# Fitting an antibody Fv to an ArsR-type helix-turn-helix protein

The site on this target, an HTH arsR-type domain-containing protein, posed a problem of mixed chemistry. Aliphatic side chains lay among acidic and basic ones, so a binder had to cover nonpolar surface while accommodating charges that are costly to remove from water.

Target sequence: MRKTKVTFDNEKLHVSCELMRALAHPLRLKILEFIDMNDCIHVNKIYNTLNLEQSITSQHLRILRLAGVVEANRDGKYIHYTINYDIVEKAKRAVNRFLGK

Starting Fv: VH: DVQLQESGPSLVKPSQTLSLTCSVTGDSISEDSWSWIRKFPGNRLEYMGYVTALGITNYNPSLKSRISITRDTSKNQYYLDLNSVTTEDTATYYCANSDLDYWGQGTLVTVSA VL: DIVLTQSPATLSVTPGNSVSLSCRASQSVRSGLHWYQQKSHESPRLLIKFASELESGIPSRFSGSGSGTDFTLSINSVETEDFGMYFCQQRLRSPRTFGGGTKLEIK

Structure prediction before any mutation:
Amino acid sequence: MRKTKVTFDNEKLHVSCELMRALAHPLRLKILEFIDMNDCIHVNKIYNTLNLEQSITSQHLRILRLAGVVEANRDGKYIHYTINYDIVEKAKRAVNRFLGK
Amino acid sequence: DVQLQESGPSLVKPSQTLSLTCSVTGDSISEDSWSWIRKFPGNRLEYMGYVTALGITNYNPSLKSRISITRDTSKNQYYLDLNSVTTEDTATYYCANSDLDYWGQGTLVTVSA
Amino acid sequence: DIVLTQSPATLSVTPGNSVSLSCRASQSVRSGLHWYQQKSHESPRLLIKFASELESGIPSRFSGSGSGTDFTLSINSVETEDFGMYFCQQRLRSPRTFGGGTKLEIK
Repeated sequence: MRKTKVTFDNEKLHVSCELMRALAHPLRLKILEFIDMNDCIHVNKIYNTLNLEQSITSQHLRILRLAGVVEANRDGKYIHYTINYDIVEKAKRAVNRFLGK
Repeated sequence: DVQLQESGPSLVKPSQTLSLTCSVTGDSISEDSWSWIRKFPGNRLEYMGYVTALGITNYNPSLKSRISITRDTSKNQYYLDLNSVTTEDTATYYCANSDLDYWGQGTLVTVSA
Repeated sequence: DIVLTQSPATLSVTPGNSVSLSCRASQSVRSGLHWYQQKSHESPRLLIKFASELESGIPSRFSGSGSGTDFTLSINSVETEDFGMYFCQQRLRSPRTFGGGTKLEIK
């Protein structure tokens, strides 16, 4: 077995890239800012306030949800979204490792 | 309806690895986040960690060097590995979705020489 | 870690009386506090999410209140089926944590 100073597990690297890809979109960051400001928010308030189409908003929220950045919480026929701050902090630490040396 | 069931050994010796399986039916594990929780004697609950739909894991720092949560989406199962166990790891282990509204029945694992 | 302190540890009550269970967080969890019931030999059951939202299928005698650091679960007119353990839980910050529990038992 051989080790180098820059050794990445291929699976861990792929997972880190998937998390960064989920966050690397201006509209998704704007959606996250709105959810953060409102603590917990219905999806219809997101697309109405941001003046977005429902289908586009749902697509971006799915991307964030699959990465675990947001959680969807059913309240009857409506869905509330909240931020998973431990995943956001994981992403922040990953960026800091590459940049903040 | 979503159902979760834990399986694995009920007795593990100190220093060994505790390995559990959660079998999920009624939903695809690739579409949600999945958790492991344990309850110690004396009714204390500990959230151990979870894996997201994209395979991103987050572990309780108290377990970080010992815990691994993995998935096999083709079997619709996810797994807990806890290394280097001691008697302090004796607990009932539960699998659950990330919202903690679907839980397995729990499996008691005793760590004893 | 956010520590959730539940009080009292044990609460003895005669069925028909009302009770309140306390959960205090060491840091603000906003409204991100959830309540679970666990009866003997059963898995935990979600009662209240986000401090005050009653989970579908849970009797209306259960209610929750609070925000920030101080939270209360109330049971109006306790029934015999309500005896067991009650836990609060936060998922706002890593690691996700549970309170130490309150045992509700018959007097």

All structures and effects described here came from a structure prediction model, and no binding was measured. Binder residues carry H: or L: for the heavy or light chain, and target residues have no prefix. Numbering is sequential along each chain.

## The heavy-chain loops and the target helices

The starting Fv served as the initial lead. The first variant combined H:E31Q and H:A53L. H:Glu31 had formed a salt bridge with Arg62 and a backbone hydrogen bond to Arg65, while H:Ala53 lay against Leu66, their backbones hydrogen-bonded. By the model, this variant was far less likely to bind. It could not be placed reliably, leaving lost charge and added bulk as possible causes.

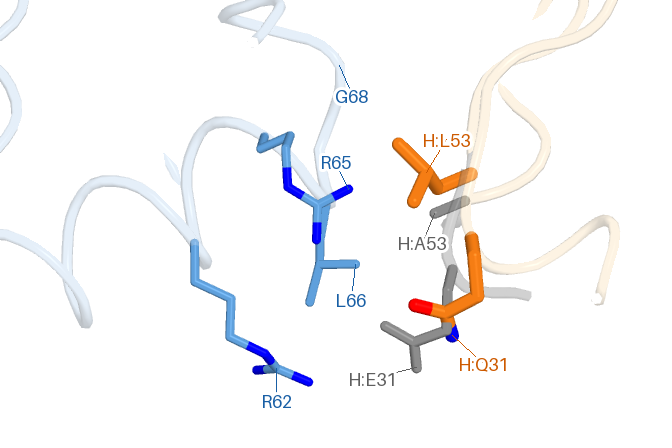
H:E31Q and H:A53L near Arg62, Arg65 and Leu66, with old side chains in gray, new ones in orange and target residues in blue. Here and below, any dashes link polar atoms that lie close in one sampled model; the text goes by what most predictions agree on, which may be fewer bonds.

H:I56Y and L:F50E replaced an isoleucine nestled against Val15, Leu19, Ala67 and Lys90 and a phenylalanine resting on Asn73 and Thr82. The modelled interaction became much weaker. No dependable pose emerged to show which substitution was responsible.

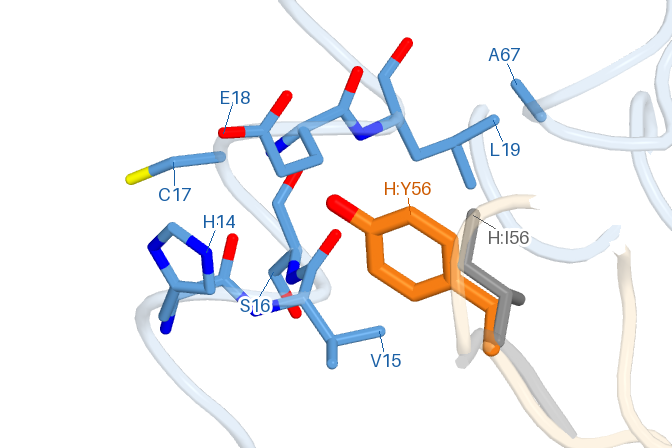
H:I56Y, laid onto the earlier design's pose, near Val15, Leu19 and Ala67.

H:I56E changed the same isoleucine, while H:D99N neutralized an aspartate close to the like-charged Glu71. Predicted binding stayed about the same, and the variant was not retained. H:Glu56 touched Val15 and formed a salt bridge with Lys90, and H:Asn99 hydrogen-bonded to the Ala72 backbone. These polar gains may have offset the lost nonpolar contact.

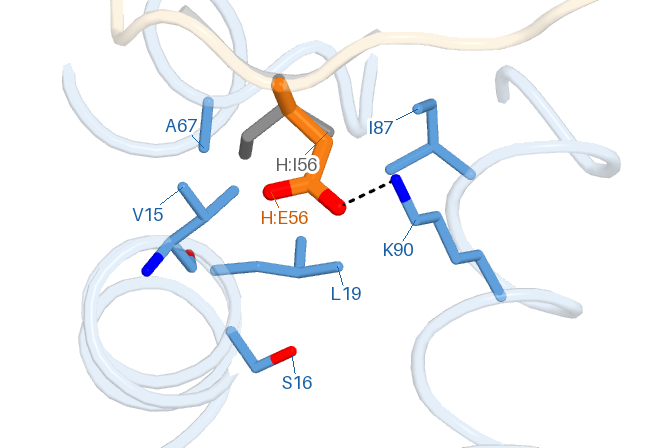
H:I56E beside Val15, Leu19 and Lys90.

H:L54P was paired with L:F50S, which removed the ring lying on Asn73 and Thr82. H:Leu54 had contacted Leu66 and Ala67 and shared a backbone hydrogen bond with Leu66. Binding became far less likely in the model, and the pose was uncertain. Proline lacks an amide hydrogen and may have disrupted the backbone pairing, although the missing ring could also have mattered.

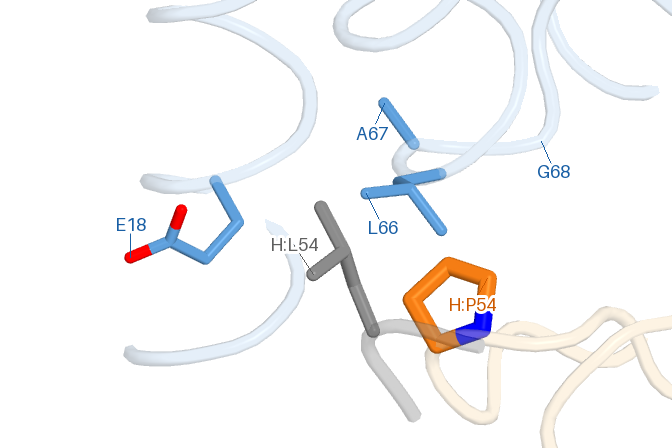
H:L54P near Glu18, Leu66 and Ala67.

H:S30Y altered a serine that only grazed Leu66, and H:I56M replaced the isoleucine by Val15 and Ala67. The modelled interaction weakened. H:Tyr30 remained peripheral, while H:Met56 reached Ile87, and both it and H:Thr52 were out of contact with Ala67. The longer side chain may have displaced the loop.

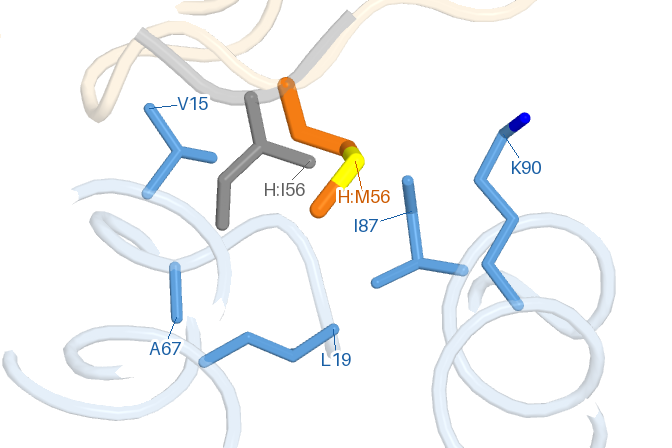
H:I56M among Val15, Leu19, Ala67, Ile87 and Lys90.

## The target strands and the neighboring helical patch

L:E53M, made alone, replaced a glutamate close to Asp75. The modelled interaction grew stronger, and this variant became the current lead. L:Met53 lay against Asp75 and His80, although H:Tyr50 lost its hydrogen bond to Asp86. Exchanging charge repulsion for neutral packing probably accounted for the gain.

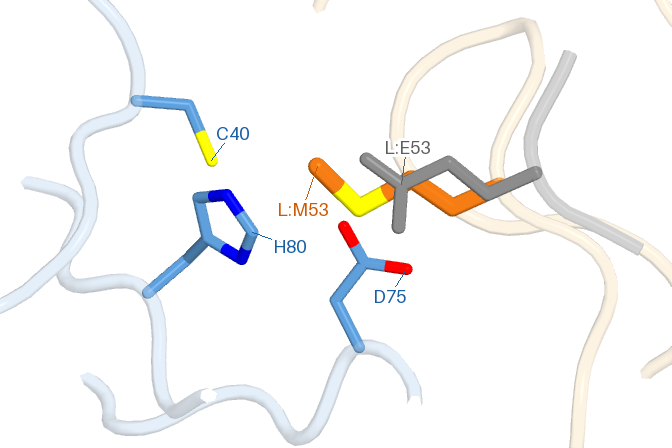
L:E53M beside Cys40, Asp75 and His80.

On this background, H:I56F changed the isoleucine on the Val15 patch, and L:K49Q changed a framework lysine hydrogen-bonded to the Arg74 backbone. The model made this variant less likely to bind. L:Gln49 kept that bond, but H:Phe56 traded Ala67 for Ile87, and the backbone bonds from H:Ala53 to Leu66 and H:Thr57 to Lys90 disappeared. The ring may have unseated CDR-H2, despite contacts gained elsewhere.

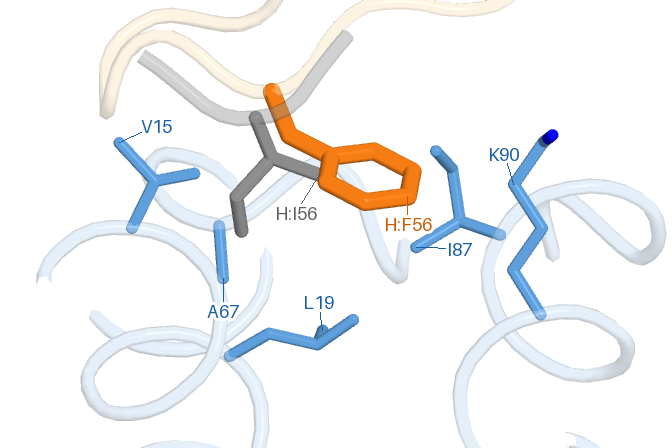
H:I56F among Val15, Leu19, Ala67, Ile87 and Lys90.

In CDR-H3, H:S98L replaced a serine with no persistent contact, and H:D99Q removed the negative charge near Glu71. The variant was more likely to bind, by the model, and both substitutions were carried forward. H:Leu98 rested against Glu71, while H:Gln99 brushed Glu71, Ala72 and Asn73. Elsewhere, H:Tyr50 regained its bond to Asp86, L:Ser31 bonded to Asp39 and L:Phe50 reached Cys40. Added packing and reduced repulsion could each have contributed.

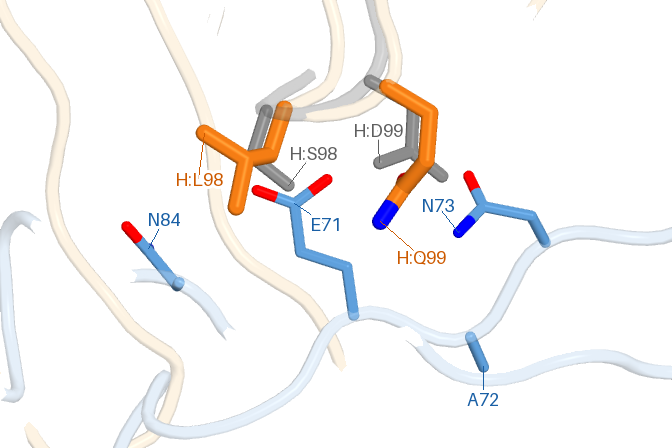
H:S98L and H:D99Q near Glu71, Ala72 and Asn73.

H:T52I and H:I56W enlarged a threonine on Ala67 and Gly68 and the isoleucine on the Val15 patch. A weaker modelled interaction resulted. H:Ile52 kept the threonine's contacts, but H:Trp56 lacked those with Leu19 and Ala67, and H:Thr57 again lost its bond to Lys90. Crowding seemed plausible, and a new salt bridge from H:Asp32 to Arg65 apparently did not compensate.

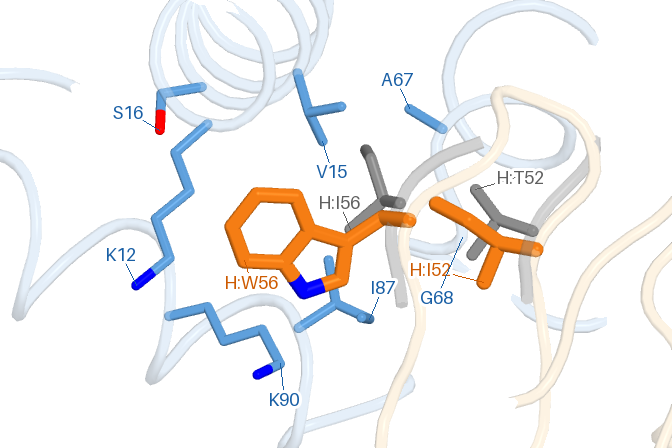
H:T52I and H:I56W near Val15, Ala67, Gly68 and Lys90.

## The light chain and the acidic surface

H:D32E lengthened an aspartate at the edge of Arg65, while L:R96I removed an arginine that formed salt bridges with Glu71 and Asp86 and hydrogen-bonded to Asn84. Binding was predicted to be less likely. H:Glu32 formed a salt bridge with Arg65, but L:Ile96 made no lasting contact. The lost network probably outweighed the new ion pair.

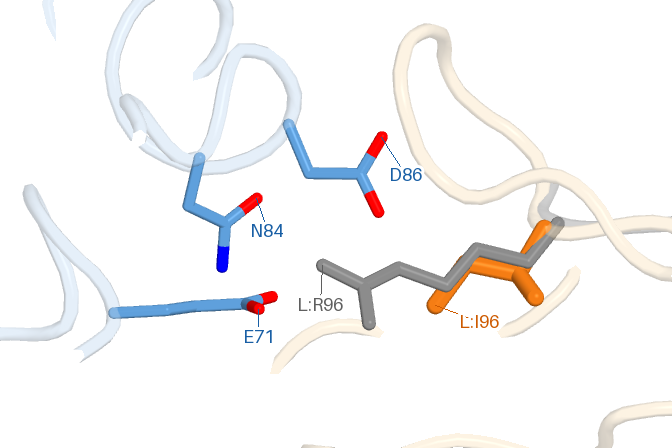
L:R96I opposite Glu71, Asn84 and Asp86.

L:R30I replaced an arginine engaging Asp36 and Tyr85, and L:F50V replaced the ring on Cys40, Asn73 and Thr82. The modelled interaction was essentially unchanged, so the current lead stood. L:Ile30 touched Asp39, L:Val50 retained Cys40 and Asn73, and H:Gln99 gained hydrogen bonds to Ala72 and Asn73. The lost contacts were perhaps dispensable or compensated.

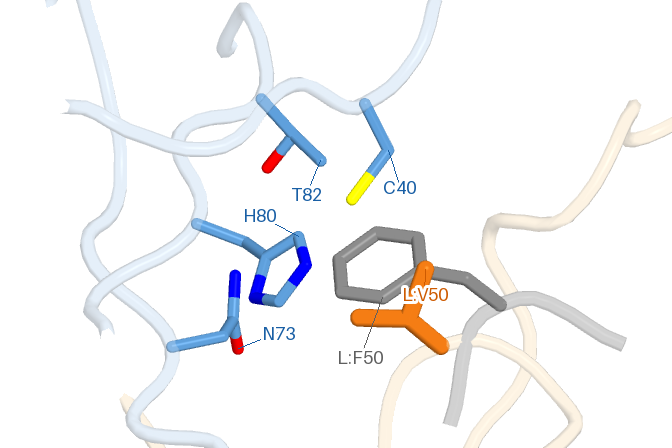
L:F50V near Cys40, Asn73 and Thr82.

L:F50V, again removing that ring, was next combined with L:G32R at a glycine that had no stable contact. The modelled interaction strengthened, and both substitutions entered the current lead. L:Val50 kept Cys40 and Asn73, while L:Arg32 took over the contact with Thr82 and hydrogen-bonded to the Ile83 backbone. The smaller valine may have made room for the arginine, but neither was tested alone.

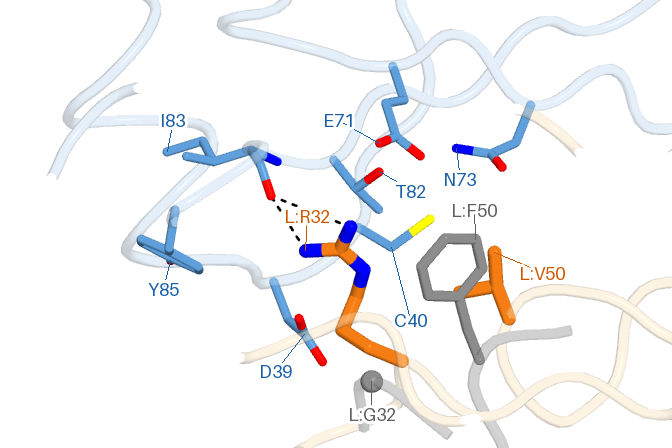
L:G32R and L:F50V near Cys40, Asn73, Thr82 and Ile83.

H:N58E altered an asparagine against Asp86, and L:K49F replaced the lysine bonded to the Arg74 backbone. This pair was less likely to bind, by the model. H:Glu58 gained a salt bridge with Lys90 but stayed beside Asp86. L:Phe49 spread over Asn73, Arg74, Asp75 and His80 without the hydrogen bond, and L:Met53 lost Asp75. Either the adjacent acids or the missing bond could have been costly.

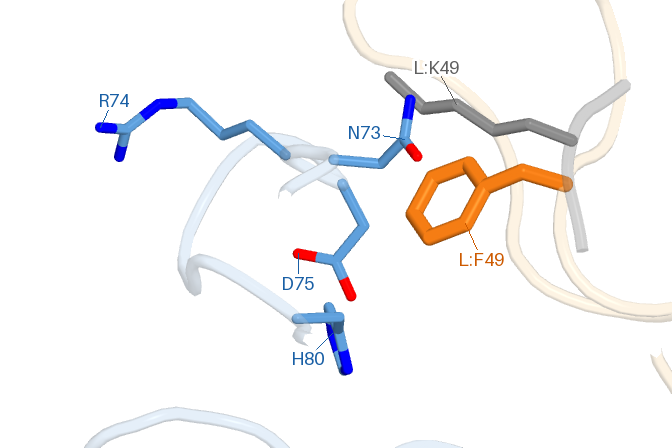
L:K49F beside Asn73, Arg74, Asp75 and His80.

## CDR-H2 and CDR-L3 around Asp86

H:I56V trimmed the isoleucine on the Val15 patch, and L:R93K exchanged an arginine that skimmed Tyr85 and Asp86. The model found binding about equally likely, and neither substitution was kept. H:Val56 touched Val15, Leu19, Ile87 and Lys90, while L:Lys93 stayed marginal. Both changes probably preserved enough of the original chemistry.

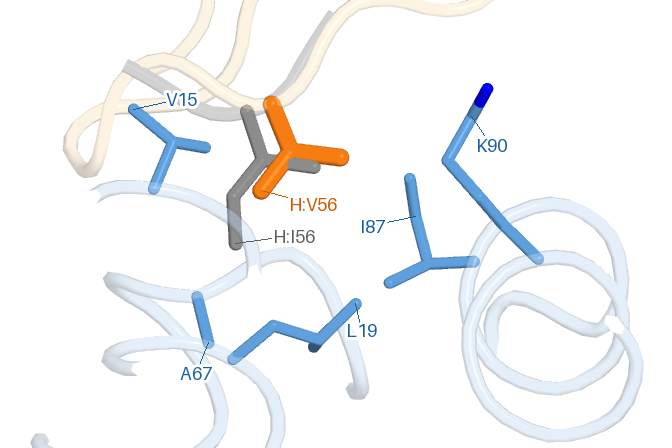
H:I56V among Val15, Leu19, Ile87 and Lys90.

H:L54F enlarged the leucine on Leu66 and Ala67, and L:R96D reversed the charge that paired with Glu71 and Asp86. The interaction became weaker in the model. H:Phe54 preserved the leucine's contacts, whereas L:Asp96 lost the arginine's network and faced Asp86 with a like charge. The reversal was the likelier cause, consistent with the L:R96I variant.

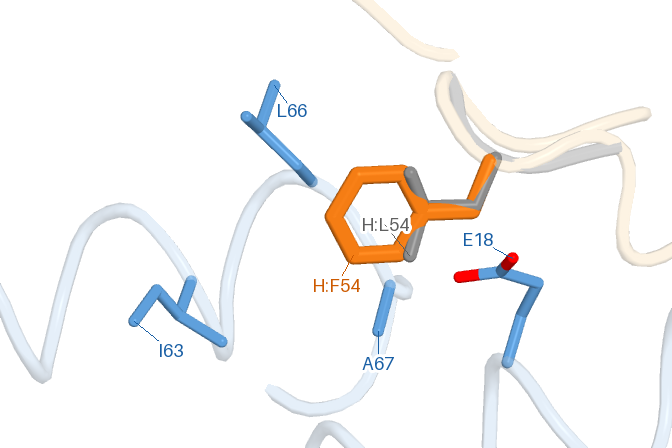
H:L54F near Glu18, Ile63, Leu66 and Ala67.

H:T52Y replaced the threonine on Ala67 and Gly68, and L:S94A replaced a serine whose backbone bonded to Asp86. The modelled interaction weakened sharply. H:Tyr52 left Ala67, reached Ile87 and hydrogen-bonded to Asp86, while L:Ala94 touched Asp86 without the bond. H:Tyr50 lost Asn84 and Ile87, and L:Arg96 lost its Asp86 salt bridge, suggesting that the new ring had intruded on this polar network.

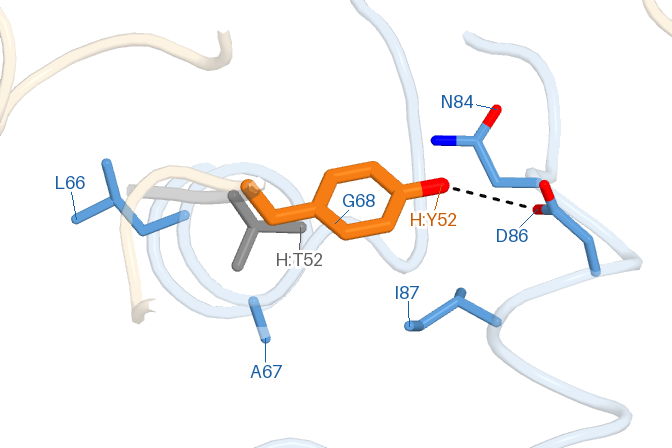
H:T52Y near Ala67, Gly68, Asp86 and Ile87.

H:A53Y and H:N58R changed the alanine paired with Leu66 and the asparagine against Asp86. By the model, binding was much less likely. H:Tyr53 still touched Leu66, but both it and H:Leu54 lost their backbone bonds there. H:Arg58 bonded to the Asp86 backbone yet approached the target's Arg93, and L:Arg96 lost Asn84 and Asp86. Bulk and repulsion may both have contributed.

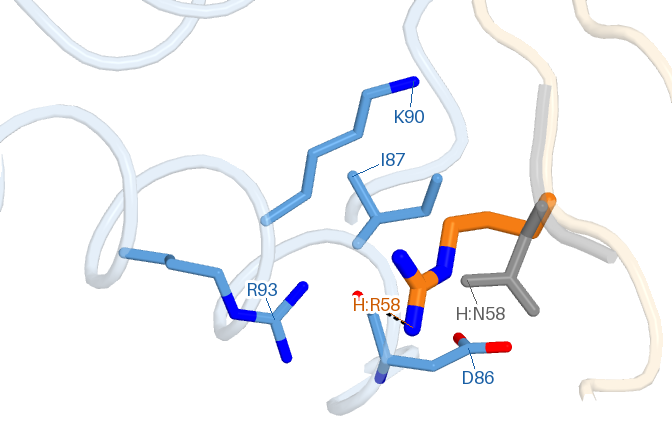
H:N58R near the target's Asp86, Ile87, Lys90 and Arg93.

H:Y50D removed a tyrosine that bonded to Asn84 and Asp86 and lay on Ile87, while H:A53G removed the methyl group against Leu66. The outcome was a weaker modelled interaction. H:Asp50 made no sustained contact, and H:Gly53 kept only the backbone bond. Both residues were probably too short to preserve the packing.

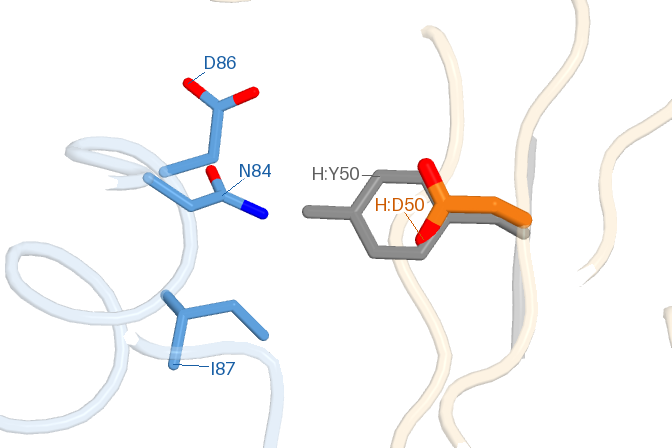
H:Y50D opposite Asn84, Asp86 and Ile87.

## The interface as a whole

The best design carried L:E53M, H:S98L, H:D99Q, L:G32R and L:F50V. By the model, it was far more likely to bind than the starting Fv. Its interface was confidently predicted and included a hydrogen bond from H:Gln99 to Glu71.

Final Fv: VH: DVQLQESGPSLVKPSQTLSLTCSVTGDSISEDSWSWIRKFPGNRLEYMGYVTALGITNYNPSLKSRISITRDTSKNQYYLDLNSVTTEDTATYYCANLQLDYWGQGTLVTVSA VL: DIVLTQSPATLSVTPGNSVSLSCRASQSVRSRLHWYQQKSHESPRLLIKVASMLESGIPSRFSGSGSGTDFTLSINSVETEDFGMYFCQQRLRSPRTFGGGTKLEIK

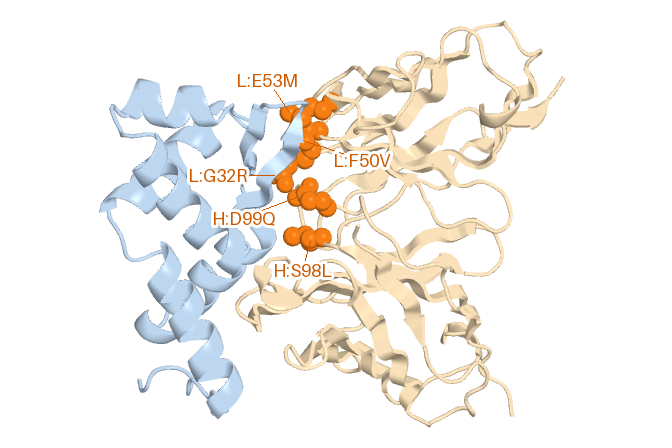
The final complex, with the target in pale blue, the binder in pale orange and side chains that differ from the start as orange spheres.

Because most substitutions came in pairs, preferences at single positions remained largely inferred. Against the helices, the predictions favored a compact CDR-H2: small side chains at H:52 and H:53, backbone pairing from H:53 and H:54 to Leu66, and isoleucine or valine at H:56, where glutamate also appeared tolerable. Around Glu71, Asn84 and Asp86, they favored retaining H:Tyr50 and the positive charge of L:Arg96. Along the strands, they favored neutral residues at L:53 and H:99, leucine at H:98, a hydrogen-bond donor at L:49, and L:Arg32 together with L:Val50. They disfavored acids facing Glu71, Asp75 or Asp86, proline at H:54, methionine at H:56, and aromatic rings at H:52, H:53 or H:56.